Q: What is the target, and where does the binder sit on it?

A: It is a dimethylamine methyltransferase corrinoid protein from an unclassified Methanosarcina, possibly just one domain. The site is mostly helical, mixing hydrophobic and acidic side chains. All structures and binding effects here are inferred by computation, not observed.

Q: The target sequence is: MKKGPNKMADIEGLLHEIADAVISCKQEKVLEEVEKAKAELPPEEIIEKGLSAGMNQVGILFERGKLFLPHVMMAADAMTAGVKLLEESMPTGTREKKPGVIVNGTVEGDVHEIGKSIVSTMAAICWF

The starting design, an 83-residue minibinder, is: QNHLSVEELIREVEEMISAFFEFIYKALEEVREKSKSGDPRELRIAVLVARTRIRLAAHIFRRADRLFDELIELARRESRQRQ

The first round makes D to N at position 39 and T to H at position 52. What do the old residues touch, and is predicted binding better afterward?

A: Binder D39, in a loop, grazes target G93 and T94. Binder T52, on helix 2, hydrogen-bonds to target S52 and rests against M55 and M79. Predicted binding is worse, so the starting design remains the current lead. The asparagine makes no stable contact, and the histidine keeps the hydrogen bond but loses target M55 as the binder shifts. Its ring may be too bulky here.

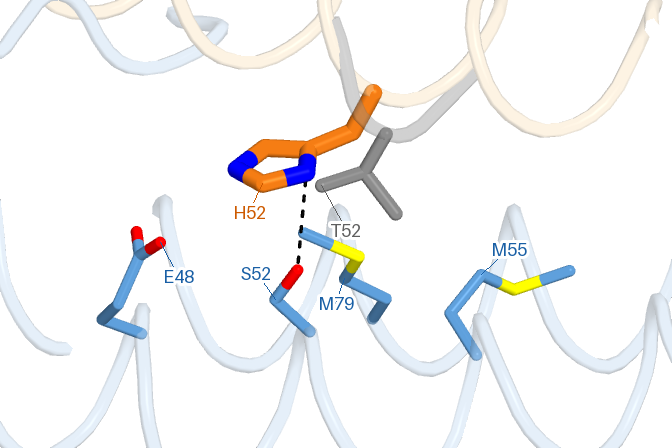
T to H at position 52 beside target E48, S52, M55 and M79, with the old side chain gray, the new one orange and target residues blue. These views use one predicted model apiece and draw its polar contacts as dashes; some don't hold up in repeat predictions, and the text doesn't count them.

Q: Would S to A at position 37 with F to M at position 68 count as affinity-maturing?

A: Neither binder S37, on helix 1, nor F68, on helix 2, holds on to the target. No, predicted affinity stays flat. The replacements make no lasting contact either. Binder R51 gains a salt bridge to target E48 while binder F20 leaves target L69, V72 and M73, changes that may be minor or cancel out.

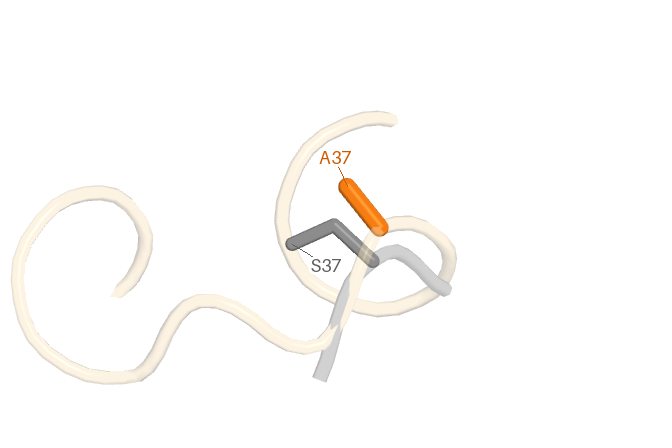
S to A at position 37, with no target residue near enough to draw.

Q: Should I prioritize A to D at position 19 with R to E at position 63?

A: Binder A19, on helix 1, brushes target L69 and M73. Binder R63, on helix 2, lies against target F62 and E63 and hydrogen-bonds to the F62 backbone. No, deprioritize them; predicted binding falls sharply. The glutamate keeps only the packing against target F62, and the aspartate grazes target M73. A lost hydrogen bond, repulsion from target E63 and a charge beside a hydrophobic patch could all contribute.

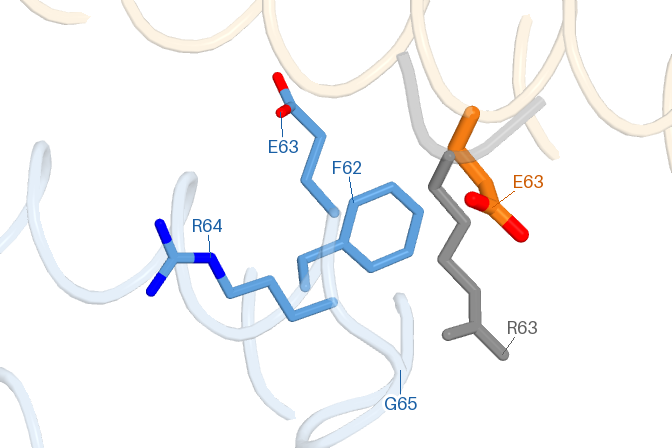
R to E at position 63, with target F62, E63, R64 and G65.

Q: Is binding better after F to I at position 23 and K to D at position 26, or not?

A: On helix 1, binder F23 leans on target A76, while binder K26 has no regular partner. Not better; the prediction is about unchanged. The isoleucine meets target M73 instead, and binder F20 loses its contacts. One hydrophobic contact may be substituting for another.

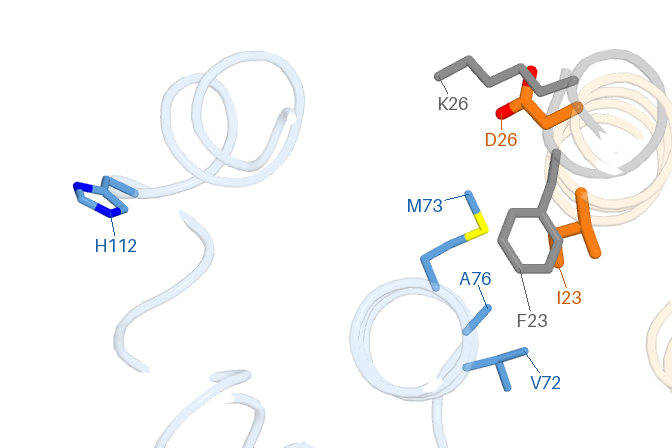
F to I at position 23 and K to D at position 26, with target V72, M73, A76 and H112.

Q: Would F to Y at position 21 with R to H at position 62 mature affinity?

A: Binder F21, on helix 1, touches target M122, and binder R62, on helix 2, forms a salt bridge with target E63. No, modelled affinity stays level. The tyrosine lets go of the target, while the histidine hydrogen-bonds to target E63, which may make up for the bridge.

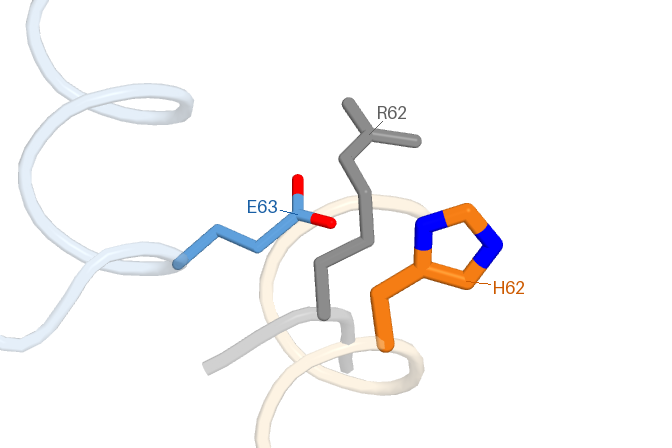
R to H at position 62, with target E63.

Q: Should I prioritize R to N at position 44, R to K at position 53 and I to P at position 60?

A: Along helix 2, binder R44 pairs with target E44, binder R53 hydrogen-bonds to target T80, and binder I60 sits against target F62. No, binding is expected to fall. Both polar interactions fade to glancing contacts. The proline still reaches target F62, but nearby binder H59 loses its hydrogen bond to target N56. Proline may distort the helix, though this round cannot separate the causes.

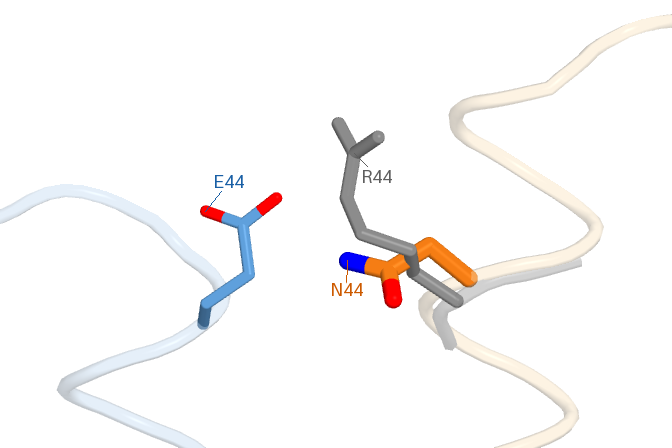
R to N at position 44, with target E44.

Q: Is binding better after I to T at position 45 and L to Y at position 56?

A: On helix 2, binder I45 nestles against target I47, E87 and M90, and binder L56 against target M55 and V72. No, it is predicted to be worse. The threonine trades its position's old partners for target K84, while the tyrosine adds hydrogen bonds to the target backbone at M55 and G59. New salt bridges also form as the binder moves, but these polar gains probably cannot repay the lost hydrophobic packing.

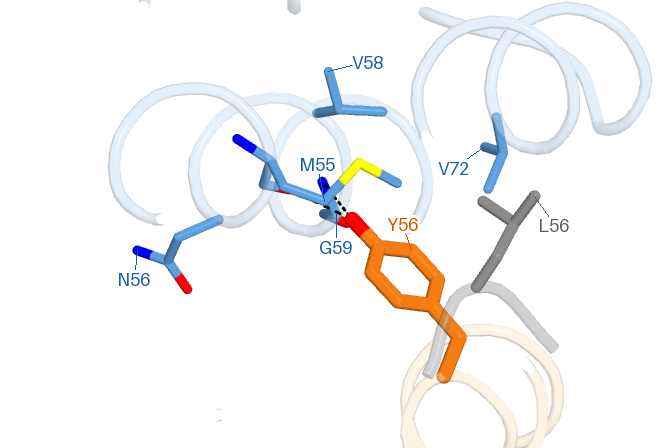
L to Y at position 56, with target M55, N56, V58, G59 and V72.

Q: Would E to D at position 33, S to Q at position 37 and R to K at position 62 be affinity-maturing?

A: Binder E33 and S37, on helix 1, lack steady partners, and binder R62 bridges to target E63. No, computed affinity stays flat. The aspartate stays free, the glutamine skims target T94 and K97, and the lysine touches target E63 without a salt bridge. That bridge therefore looks dispensable.

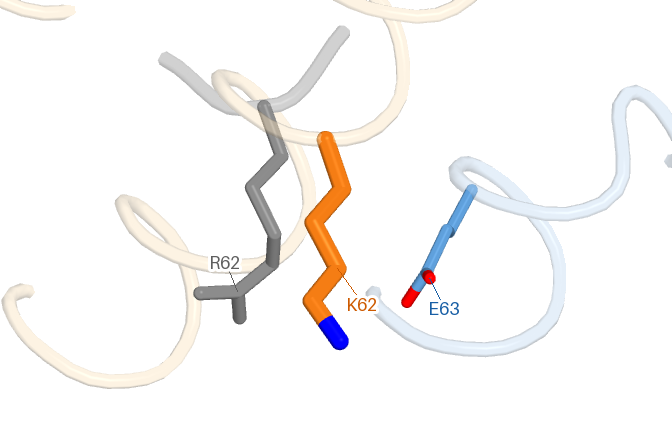
R to K at position 62, with target E63.

Q: Should I prioritize F to Y at position 21, K to P at position 26 and T to Y at position 52?

A: Binder F21 meets target M122, binder K26 is free, and binder T52 fits among target S52, M55 and M79. No, deprioritize them; predicted binding falls. Binder Y21 and P26 make no stable contact, and Y52 loses the hydrogen bond and both methionines. A ring again seems a poor fit at position 52, although proline may also disturb helix 1.

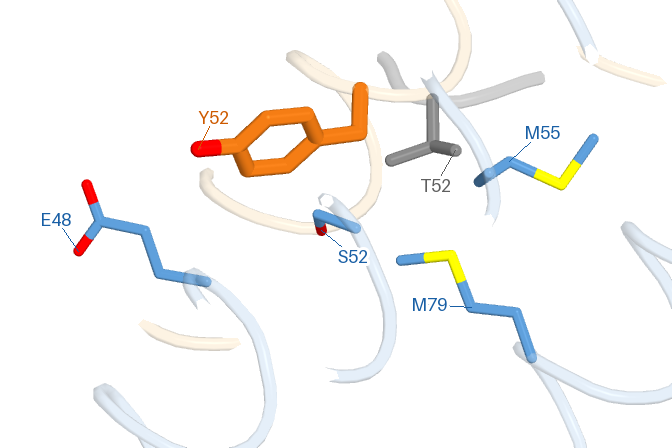
T to Y at position 52, with target E48, S52, M55 and M79.

Q: Is binding better after E to D at position 22 and L to T at position 56?

A: Binder E22, on helix 1, just reaches target V119, and binder L56 covers target M55 and V72. Not better; predicted binding is much the same. The aspartate loses touch, and the threonine only brushes the leucine's partners. Close packing at position 56 apparently matters less than its contacts suggest.

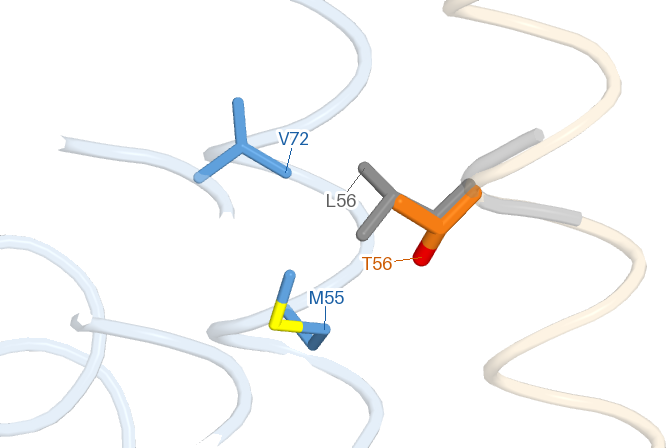
L to T at position 56, with target M55 and V72.

Q: Would F to V at position 21 with R to Y at position 41 mature affinity?

A: Binder F21 contacts target M122. Binder R41, early in helix 2, lies across target P43 and M90 and forms a salt bridge with E44. No, expected affinity stays flat. The valine has no steady contact, and the tyrosine keeps the packing without the bridge, suggesting that position 41 needs no charge.

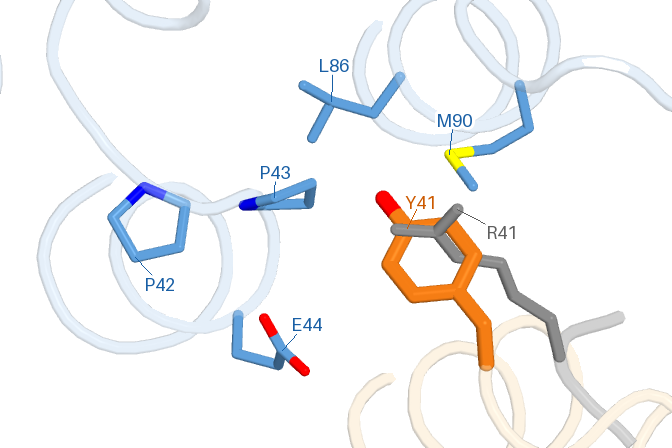
R to Y at position 41, with target P42, P43, E44, L86 and M90.

Q: Should I prioritize E to R at position 42 with R to M at position 53?

A: Binder E42, on helix 2, grazes target M90, and binder R53 hydrogen-bonds to target T80. Yes, prioritize them; predicted binding rises, and both carry forward in the current lead. Binder R42 rests on target M90 and hydrogen-bonds to the backbone of E87, M90 and P91. The methionine lightly touches target A76, M79 and T80. Binder K34 gains a salt bridge to target E87 and binder V49 reaches target M79, while binder F20 loses its contacts. Arginine's long reach and hydrogen-bond donors plausibly suit this exposed backbone, but either edit could contribute.

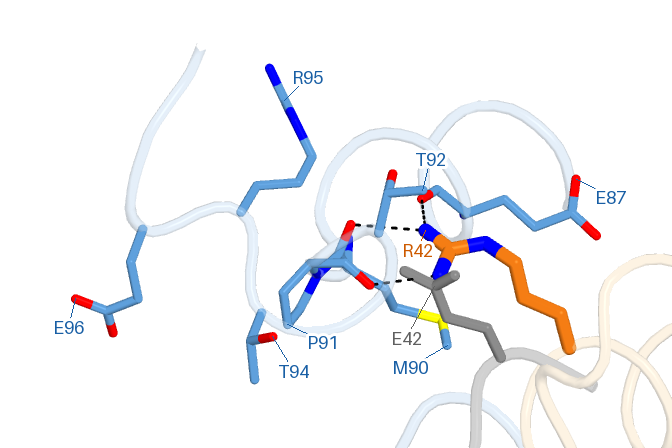
E to R at position 42, with target residues including E87, M90, P91 and T92.

Q: Is binding better after S to F at position 35 and S to A at position 37?

A: Neither serine, both on binder helix 1, engages the target. Not better; the prediction roughly matches the current lead. The replacements also find no partner, so the added hydrophobic surface probably goes unused.

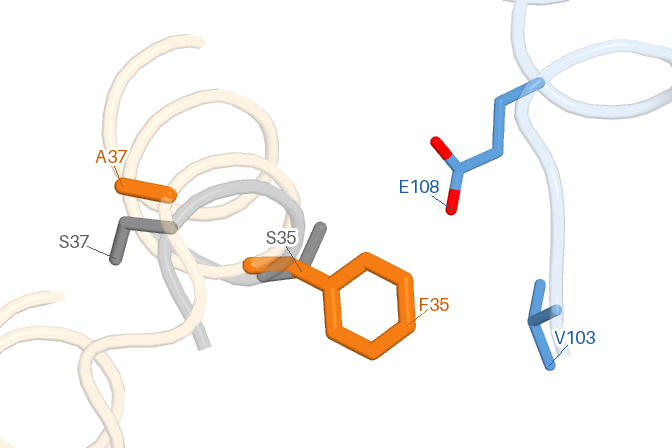
S to F at position 35 and S to A at position 37, with target V103 and E108.

Q: Would K to E at position 36, I to L at position 45 and H to N at position 59 be affinity-maturing?

A: Binder K36, on helix 1, is free, and binder I45 touches target I47, E87 and M90. Binder H59 lies on target G59 and I60 and hydrogen-bonds to E63. No, predicted affinity stays flat. The glutamate stays free, the leucine exchanges target E87 for P43 and E44, and the asparagine keeps the hydrogen bond but loses target I60. Gains and losses may balance.

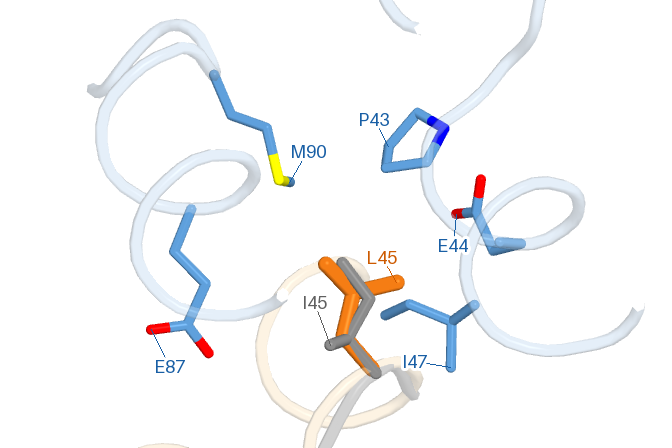
I to L at position 45, with target P43, E44, I47, E87 and M90.

Q: Should I prioritize S to A at position 37, again with I to L at position 45 and H to N at position 59?

A: Binder S37 has no partner, and I45 and H59 start with the contacts just described. There is no particular reason to; modelled binding is about unchanged. The leucine and asparagine behave as before, and the alanine is idle. Binder R44 loses its bridge to target E44, seemingly at little cost.

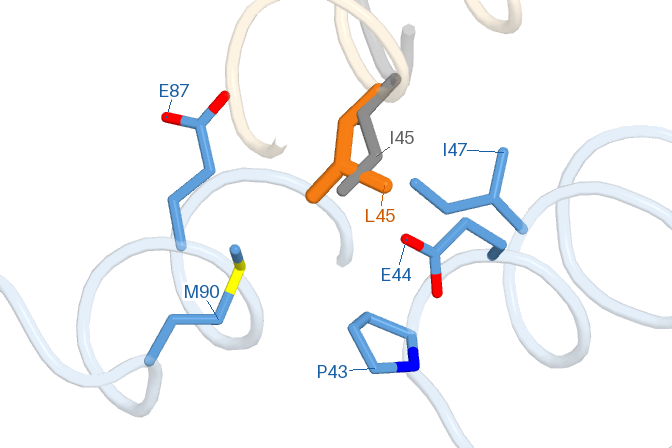
I to L at position 45, among target P43, E44, I47, E87 and M90.

Q: Is binding better after I to L at position 45, F to A at position 61 and F to M at position 68?

A: Binder I45 touches target I47, E87 and M90, while neither helix 2 phenylalanine has a steady target contact. Better, yes, in the prediction, and all three edits join the current lead. The leucine fits against target P43, E44, I47 and M90, while binder A61 and M68 stay off the interface. The contacts do not explain the gain, since the same leucine packing appears in neutral rounds. Smaller side chains might let the helices settle differently.

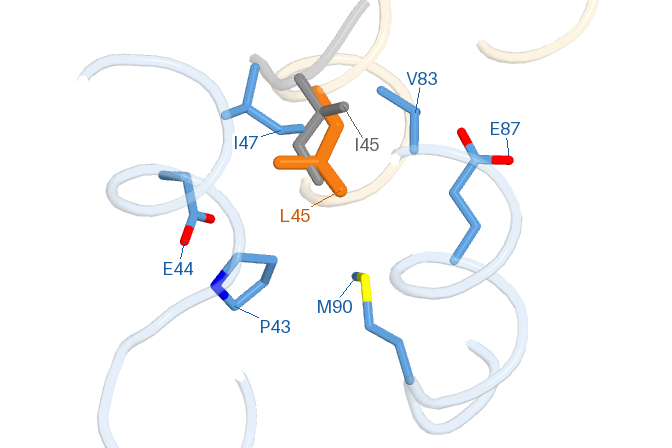
I to L at position 45, with target P43, E44, I47, V83, E87 and M90.

Q: Would A to E at position 19, R to E at position 42 and L to S at position 48 mature affinity?

A: Binder A19 now rests on target L69, binder R42 grips the target backbone around M90, and binder L48, on helix 2, lies along target E44 and E48. No, they erode predicted affinity and are dropped. Binder E42 loses the backbone hydrogen bonds, though it pairs with target R95. The serine only skims target I47 and S52, and binder E19 presses a charge against target L69 and M73. Any of these could be responsible.

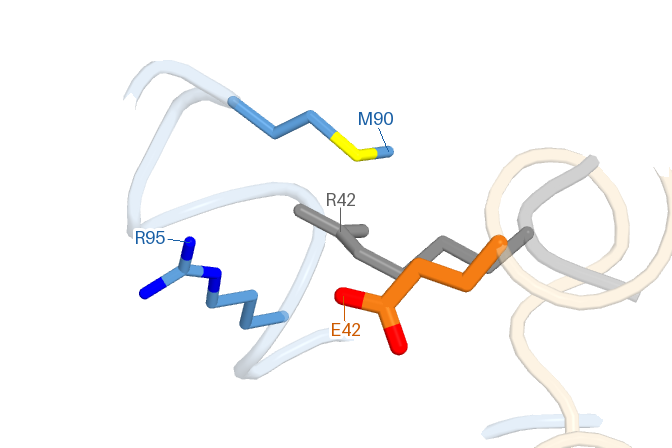
R to E at position 42, with target M90 and R95.

Q: Which design comes out best overall?

A: It is this one: QNHLSVEELIREVEEMISAFFEFIYKALEEVREKSKSGDPRRLRLAVLVARTMIRLAAHIARRADRLMDELIELARRESRQRQ

It carries E to R at position 42, I to L at position 45, R to M at position 53, F to A at position 61 and F to M at position 68. It is predicted to bind far better than the start, with a confidently modelled interface.

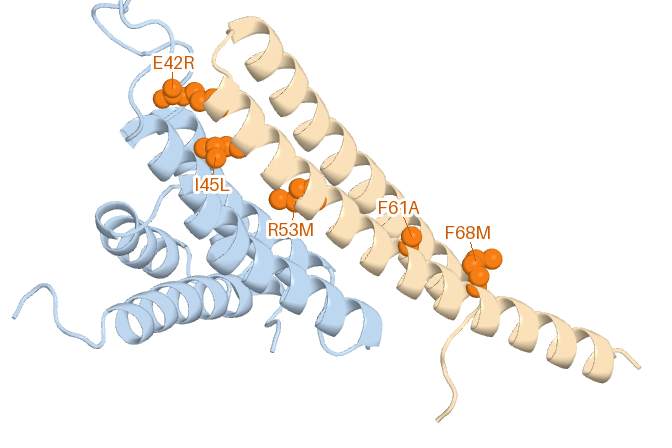
The final complex, with the target pale blue, the binder pale orange and side chains that differ from the start as orange spheres.

Q: What does this target want from a binder?

A: The predictions favor an interface carried mainly by binder helix 2. They favor arginines at positions 42 and 63 to hydrogen-bond to the target backbone, hydrophobic side chains at 45, 48 and 49, and a compact hydrogen-bonding residue such as threonine at 52. Methionine at 53 and smaller residues at 61 and 68 accompany the gains, though no edit is tested alone. The salt bridges from binder positions 41, 44 and 62 look optional, as does packing by binder F20 and F21. The predictions argue against acids at positions 19, 42 and 63, rings at 52, small polar residues at 45 and 48, and prolines within the helices.